# Designing a minibinder for a DUF2513 protein

The target is a DUF2513 domain-containing protein from Vibrionaceae.

Target sequence: MQIDLEYMAKLCSVFLESDTAMVGLKEFDLAGIEVGSPILNDSFLFHVQLMLDSCLISDINGDNSGLATIGILLNGDGSYRSQNKKFRLTQKGHDFSKSLTNKEILNKLATELKDAPFKLIFDGGQKLLEHYVKKKLDQLLAVE

Starting binder, 76 residues: SRIRRRAKRMLEEMKGEDDIAGVIIIIEMLIKGLVELIEETKDPEYRRELEEAKDMLESAYNYYKEKKRERRRARN

Computed backbone of the complex, before any changes:
């Protein structure tokens, strides 16, 4: 399964739109993102595992070691149990999520870097956001 | 001041954006850029102009933060 950046942006928006410091799995279903029951949705599983592996999400203490961190315990029959744990964006997760809120950047990443390793997608998003803001700041400060 | 007028024009152009979350992020980053520049600026006149633009952007930031909360509540 390949990275879906529009799907990633939806996952990130759940954290950004929350009034709370942390979220649980229920917040994703409430936002219209299928978590799945009794078996995890494959796209959800793939992308949250990617976010854990990439250090984009963690528990309050910064633990990103696996699905149990976000309250997912896999059973032997392919189903899962939820422990109602809360988890958050890390600083890296916030930085990435900010780049995806700009639809020009999201579209550029999704078309030009869709098959790239996540590190390049992350770095590309940061560079594009910095460039966009610098351009706006220069316009504000320009002597004409 | 010319910086304040440019800030106002920039904010007027942002009113046409559908993506409130994106607008909030850009305004926040512009404020951070202005804070750094204000700290380095010794000319009192230029510093005052930068501070006026920053205050305007901070008001817009708060406006869009509240607007985002209202839109989220309307969906629920």
């Amino acid at each position: 399964m390949q990275i879906d950046l529009e799907y990633m942006a939806k996952l990130c928006s759940v954290f950004l739109e929350s009034d709370t410091a942390m979220v649980g799995l229920k917040e994703f279903d409430l936002a219209g993102i299928e978590v799945g029951s009794p078996i995890l949705n494959d796209s959800f599983l793939f992308h949250v595992q990617l976010m854990l592996d990439s250090c984009l999400i963690s528990d309050i203490n910064g633990d990103n070691s696996g699905l149990a961190t976000i309250g997912i315990l896999l059973n032997g029959d392919g189903s899962y149990r939820s422990q109602n744990k809360k988890f958050r964006l890390t600083q890296k997760g916030h930085d990435f999520s900010k780049s995806l809120t700009n639809k020009e950047i999201l579209n550029k990443l999704a078309t030009e870097l869709k098959d790239a390793p996540f590190k390049l997608i992350f770095d590309g998003g940061q560079k594009l956001l910095e460039h966009y803001v610098k351009k706006k700041l220069d316009q504000l400060l320009a002597v004409e | 001041s010319r910086i304040r007028r440019r800030a106002k024009r920039m904010l007027e152009e942002m009113k046409g954006e559908d993506d409130i979350a994106g607008v909030i992020i850009i305004i926040e980053m512009l404020i951070k850029g202005l804070v750094e520049l204000i700290e380095e600026t010794k000319d009192p006149e230029y510093r005052r102009e930068l501070e006026e633009a920053k205050d305007m952007l901070e008001s817009a930031y708060n406006y869009y933060k509240e607007k985002k909360r209202e839109r989220r509540r309307a969906r629920n």

Every structure here is computed, and every effect on binding is judged from those predictions rather than measured.

## The binder's first two helices

The first candidate pairs I3L with E28W. The binder's I3, in helix 1, rests on the target's L140, while its E28, in helix 2, has no steady contact. Is there any binding benefit? None: the pair is a large predicted liability, and no reliable complex emerges. A bulky tryptophan replacing an acid near the target's K98 may be the trouble, but the two edits cannot be separated.

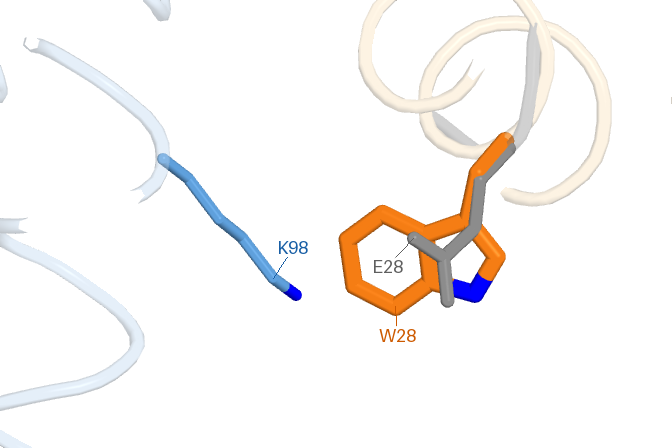
E28W near the target's K98, overlaid on the earlier pose, with the old side chain gray, the new one orange and target residues blue. The close-ups each come from a single predicted structure, whose polar contacts are dashed; only those that persist from model to model count as bonds in the text.

E28D shortens that same acid, which has no regular partner on the target. Does it make the binder less effective? Yes, less effective in the prediction. D28 finds no partner either, so contacts do not explain the loss. Aspartate's shorter reach and poorer fit in helices are possible causes.

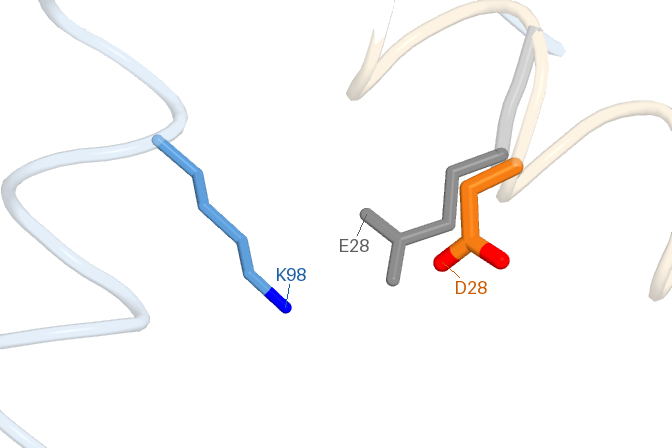
E28D and the target's K98.

L34A trims a helix 2 leucine that lies against the target's L137 and L140. Does it undermine what the running best, still the starting design, does well? Yes, predicted binding collapses, leaving no dependable pose. Alanine is probably too small to cover this nonpolar patch.

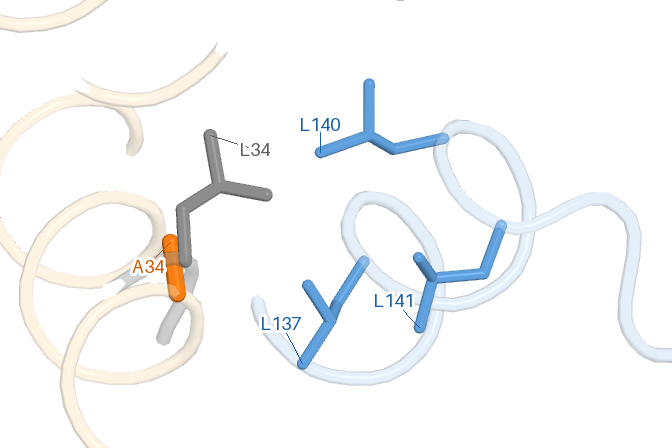
L34A with the target's L137, L140 and L141.

R2Y replaces an arginine at the start of helix 1 that has no lasting target contact. Is it an improvement or a regression? A predicted regression. Y2 gains nothing, while the binder's R6 loses its hydrogen bond to the backbone of the target's L140, and the binder's M10 slips off that residue. A slight shift of helix 1 could account for both.

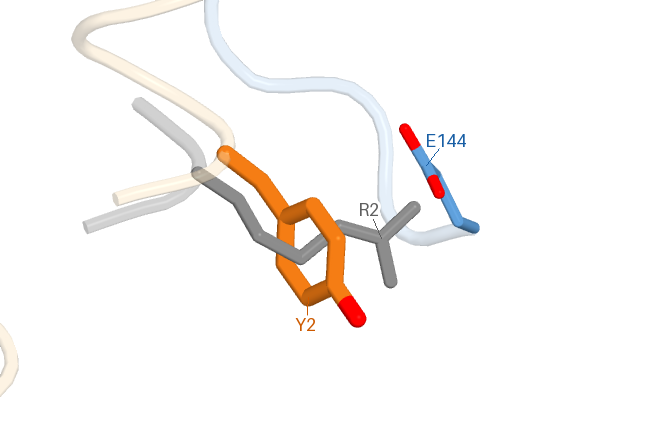
R2Y and the target's E144.

Next come I3M and L30F together. The binder's I3 touches the target's L140, and its L30, in helix 2, sits against the target's K136 and L137. If only candidates that improve binding are affordable, does this one qualify? It does not; predicted binding falls steeply, and the placement becomes uncertain. A rigid ring may crowd the middle of the interface, though I3M could also contribute.

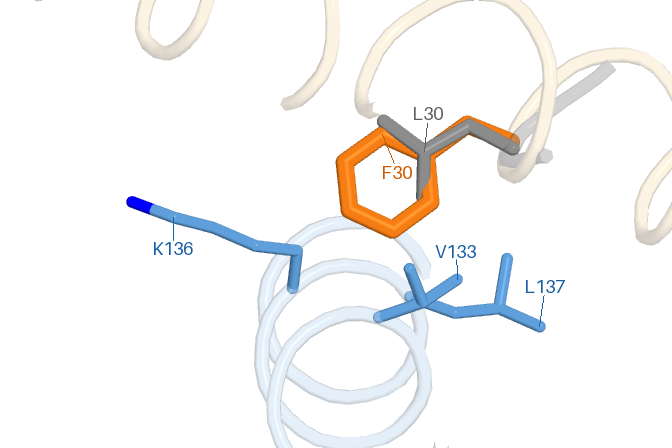
L30F overlaid on the earlier pose, with the target's V133, K136 and L137.

R6S arrives with I26K. The binder's R6, in helix 1, hydrogen bonds to the backbone of the target's L140 and leans on L140 and A142; the binder's I26, in helix 2, meets the target's Y132. Does the pair raise, lower or preserve binding? It lowers predicted binding sharply, with no trustworthy complex. Serine may be too short, or lysine may bring an unwelcome charge into nonpolar packing.

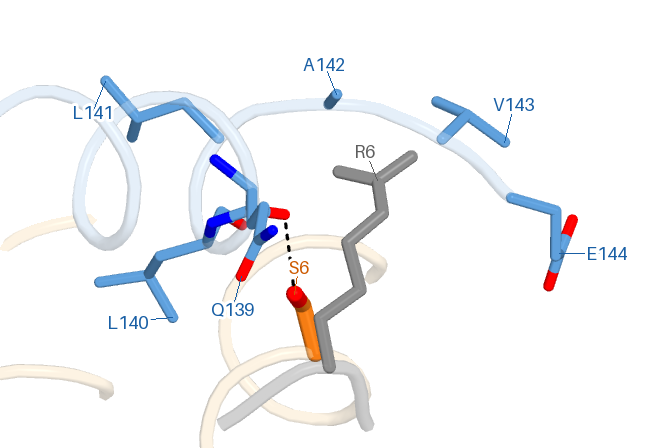
R6S beside the target's stretch from Q139 to E144.

R2L returns to the binder's unpartnered R2. Is there any benefit from leucine here? None; it is a predicted liability. L2 makes no steady contact, so the contacts offer no explanation. Leucine and tyrosine both remove a positive charge, which may weaken a loose attraction to the target's terminal E144.

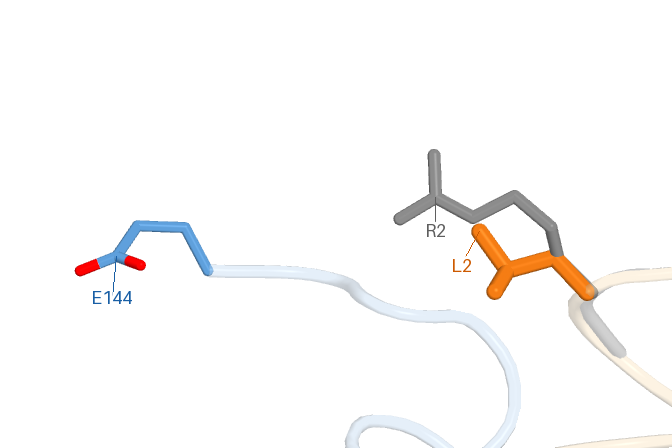
R2L and the target's E144.

## The nonpolar face of helix 2

L34F enlarges the binder residue covering the target's L137 and L140. Does it make the binder less effective? No, about equally effective as modelled, and the starting design stays. F34 keeps both contacts and adds the target's L141, while the binder's L30 reaches L140. However, the binder's I3 leaves L140 and its K68 stops packing against the target's E17. Taken with L34A, this suggests that the site needs nonpolar bulk, with leucine supplying enough.

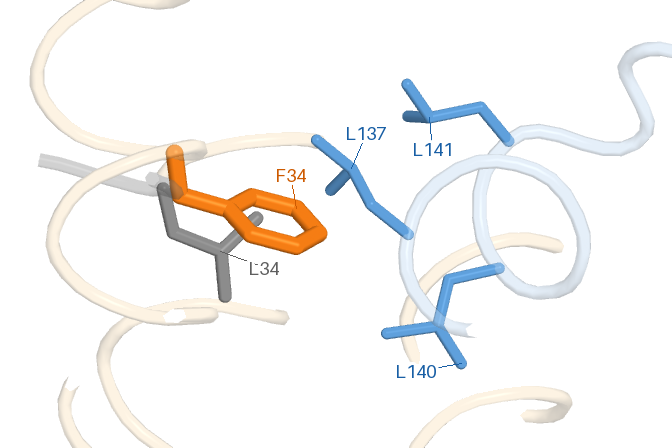
L34F with the target's L137, L140 and L141.

I26L swaps the isoleucine against the target's Y132 for its isomer. Does it undermine the running best? No, it builds on it: predicted binding improves, and I26L is carried forward. L26 keeps Y132 and adds the target's K136, which the binder's M10 releases. Leucine branches farther from the backbone, which probably lets it span the tyrosine ring and the lysine's hydrocarbon stem. It also suits helices better.

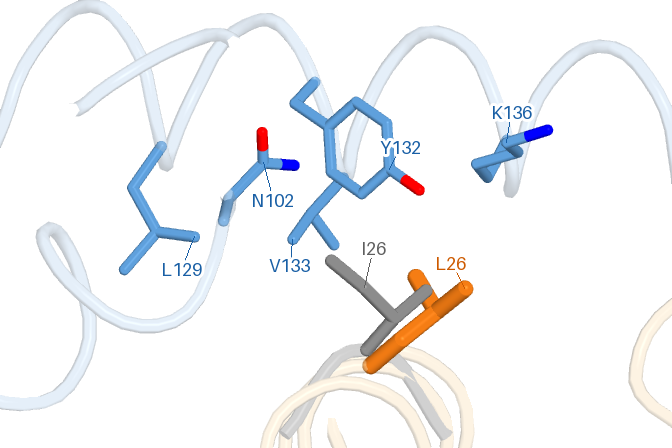
I26L among the target's N102, L129, Y132, V133 and K136.

M29P replaces a methionine lying across the target's L129 and V133. Is this an improvement or a regression? A large predicted regression, with no convincing bound arrangement. Proline lacks the backbone NH that a helix needs, so it likely distorts helix 2 as well as removing a long nonpolar side chain.

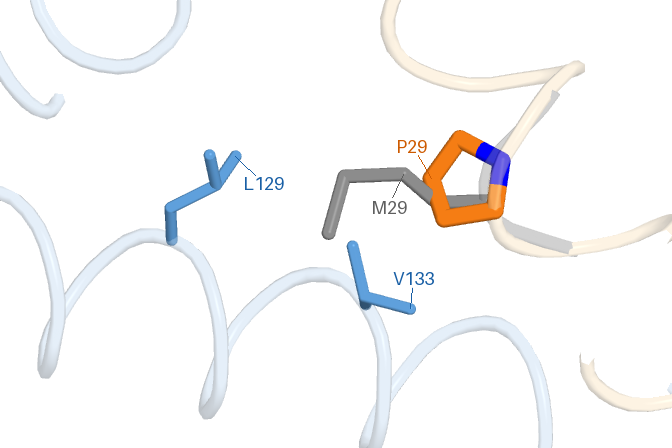
M29P with the target's L129 and V133.

I3L now comes with L30V. The binder's I3 contacts the target's L140, and its L30 contacts the target's K136 and L137. Does this candidate earn a place in a budget reserved for improvements? It does not; predicted binding goes down. L3 moves to the target's L141, and V30 keeps only L137. The binder's M10 and M14 pick up K136, and its R6 bonds to the target's A142 backbone. In helix 3, the binder's K68 loses a hydrogen bond to the target's L16, and its R72 loses a salt bridge to the target's D19. The binder seems to settle differently, though neither edit is isolated.

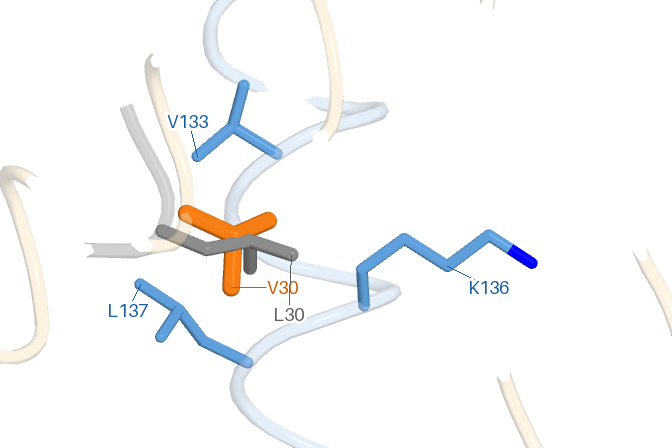
L30V with the target's V133, K136 and L137.

## Helix 3 and the target's acidic patch

R72K changes a binder arginine that lies against the target's E17 and D19, hydrogen bonding to the backbone of the first and forming a salt bridge with the second. Does it raise, lower or preserve binding? It lowers it in the prediction. K72 only grazes the target's E17, S18 and D19, and the binder's distant R6 loses its hydrogen bond to the target's L140. Keeping the charge does not keep the contacts.

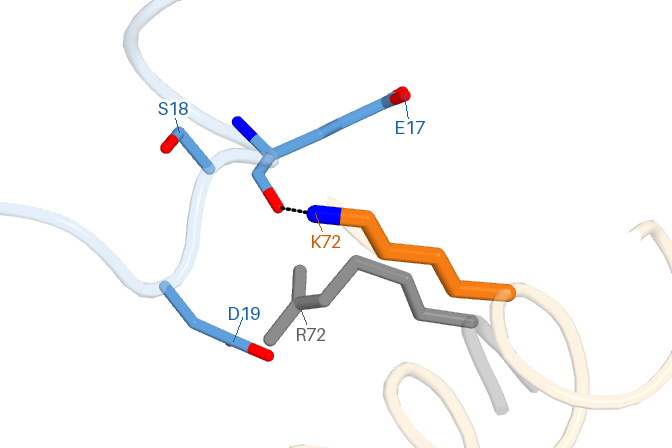
R72K beside the target's E17, S18 and D19.

R69I replaces a helix 3 arginine that just brushes the target's D19. Is there any binding benefit? None; it is a predicted liability. I69 has no steady contact. Even a loosely placed positive charge may help near this acid, and isoleucine is less suited to an exposed helical position.

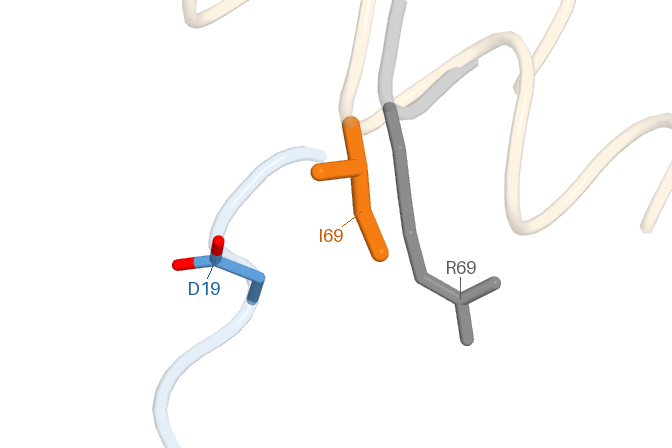
R69I and the target's D19.

R72I removes the charge from the binder's R72, whose polar bonds go to the target's E17 and D19. Does it make the binder less effective? No, predicted binding is about the same, and the I26L design remains the running best. I72 only skims those two residues, so the arginine's bonds appear dispensable. The contacts do not reveal why lysine fares worse than isoleucine.

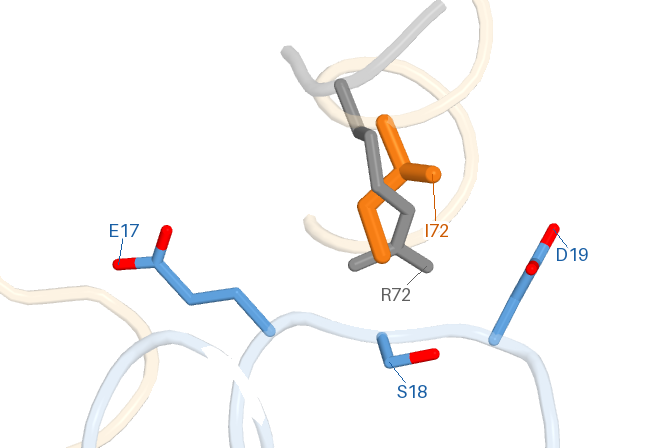
R72I beside the target's E17, S18 and D19.

## Helix 1 and the opening of helix 2

R6M is paired with L26V. The binder's R6 bonds to the target's L140 backbone and touches L140 and A142, while its L26 spans the target's Y132 and K136. Does the pair undermine the running best? Yes, severely in the prediction, which yields no reliable complex. Methionine cannot donate arginine's hydrogen bond and valine lacks leucine's reach; either or both could matter.

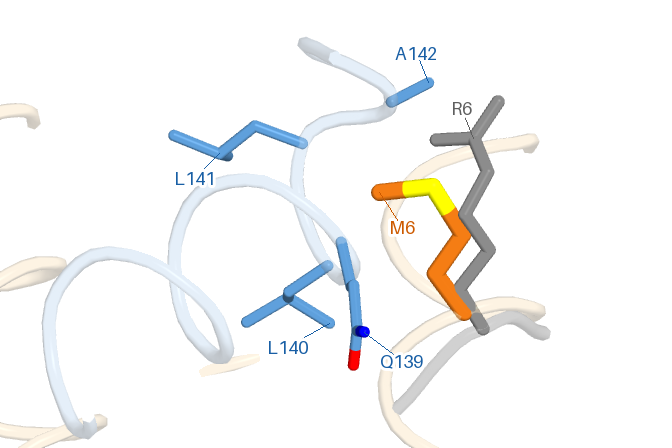
R6M overlaid on the earlier pose, with the target's Q139, L140, L141 and A142.

A21L enlarges an alanine early in helix 2 that has no steady target contact. Is it an improvement or a regression? A predicted improvement, and it joins I26L in the running best. L21 settles against the target's S13, L16 and E17. The binder's M10 regains the target's K136, although its R72 loses the salt bridge to the target's D19. Leucine probably covers surface that alanine cannot reach.

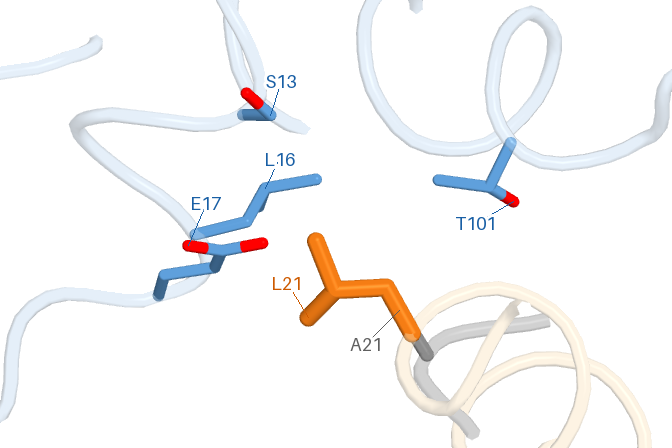
A21L with the target's S13, L16, E17 and T101.

A7Q enlarges another alanine, this one in helix 1 and lightly touching the target's L140. Does it qualify if only gains count? It does not; predicted binding drops heavily, and no clear pose remains. There is probably little room here for a longer, polar side chain facing a leucine.

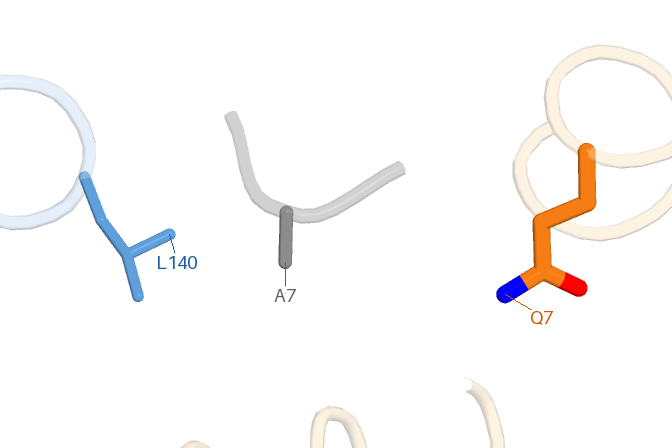
A7Q overlaid on the earlier pose, with the target's L140.

R6N comes with D19N. The binder's R6 has its hydrogen bond to the target's L140 and packs against L140 and A142. The binder's own D19, in the loop before helix 2, grazes the target's T101 and K103. Does the pair raise, lower or preserve binding? It raises predicted binding, and both edits are carried forward. N6 still rests on L140 and hydrogen bonds to the backbones of the target's Q139, L140 and A142, while N19 bonds to T101. The binder's R2 gains the target's V143, and its R69 and R72 engage the target's D19, R69 through a salt bridge. Amides can both donate and accept hydrogen bonds, which plausibly suits both sites, but the credit cannot be divided.

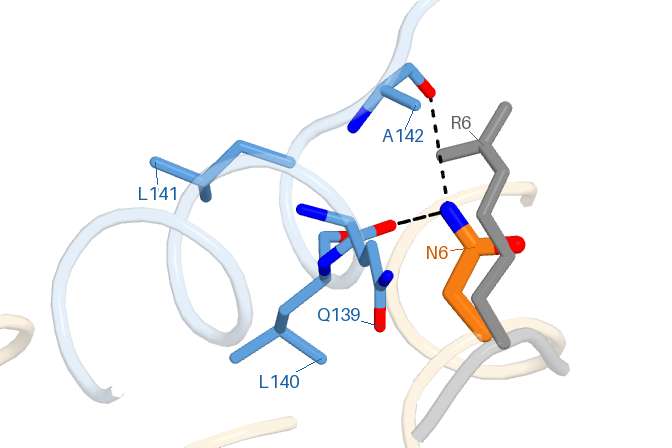
R6N with the target's Q139, L140, L141 and A142.

N19Y replaces the binder's loop asparagine that bonds to the target's T101. Is there any binding benefit? None; it is a large predicted liability, with no dependable complex, and N19 stays. Tyrosine is likely too bulky to place its polar group where the compact amide sits.

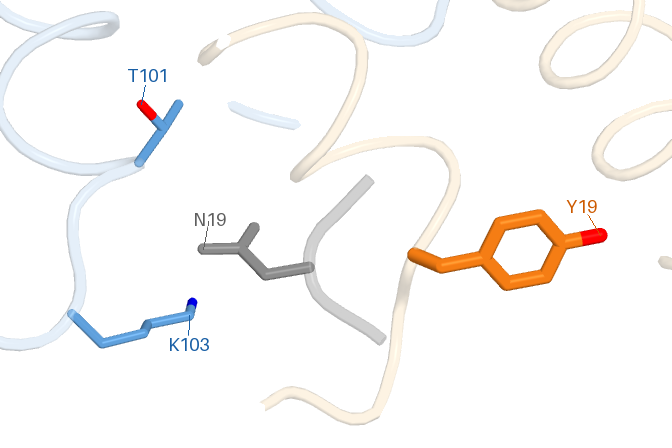
N19Y overlaid on the earlier pose, with the target's T101 and K103.

## What the target wants

The best design overall carries R6N, D19N, A21L and I26L. Its interface is confidently modelled, and its predicted binding is far better than the starting design's.

Final binder: SRIRRNAKRMLEEMKGEDNILGVIILIEMLIKGLVELIEETKDPEYRRELEEAKDMLESAYNYYKEKKRERRRARN

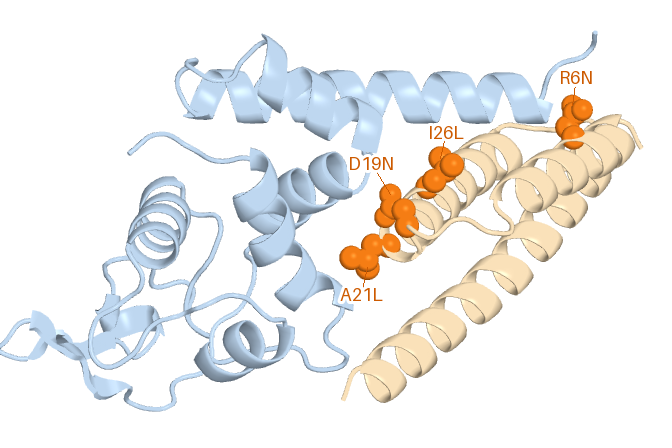
The final complex, with the target pale blue, the binder pale orange and side chains that differ from the start as orange spheres.

The predictions favor an unbroken, nonpolar helix 2 along the target's helix from L129 to L141. The binder's L26 covers Y132 and K136, its M29 covers L129 and V133, and its L30, L34 and L37 continue over K136, L137, L140 and L141. Binder position 34 accepts leucine or phenylalanine, and leucine at 21 extends the packing to the target's S13, L16 and E17. From helix 1, the binder's I3 and M10 close around the target's L140, with a small residue preferred at 7.

Around this core, the predictions favor compact amides at binder positions 6 and 19, tested as a pair, bonding to the target's C-terminal backbone and T101. They also favor keeping the binder's R2 by the target's tail, its E28, which ends in a salt bridge with the target's K98, and its R69 facing the target's D19. Position 72 tolerates isoleucine in place of arginine.

On the binder, the modelled results argue against proline at 29, alanine at 34, glutamine at 7, tyrosine at 19, aspartate at 28, lysine at 72 and nonpolar replacements for R2 or R69. Changes at 3 and 30 also fare poorly, though only paired edits test them.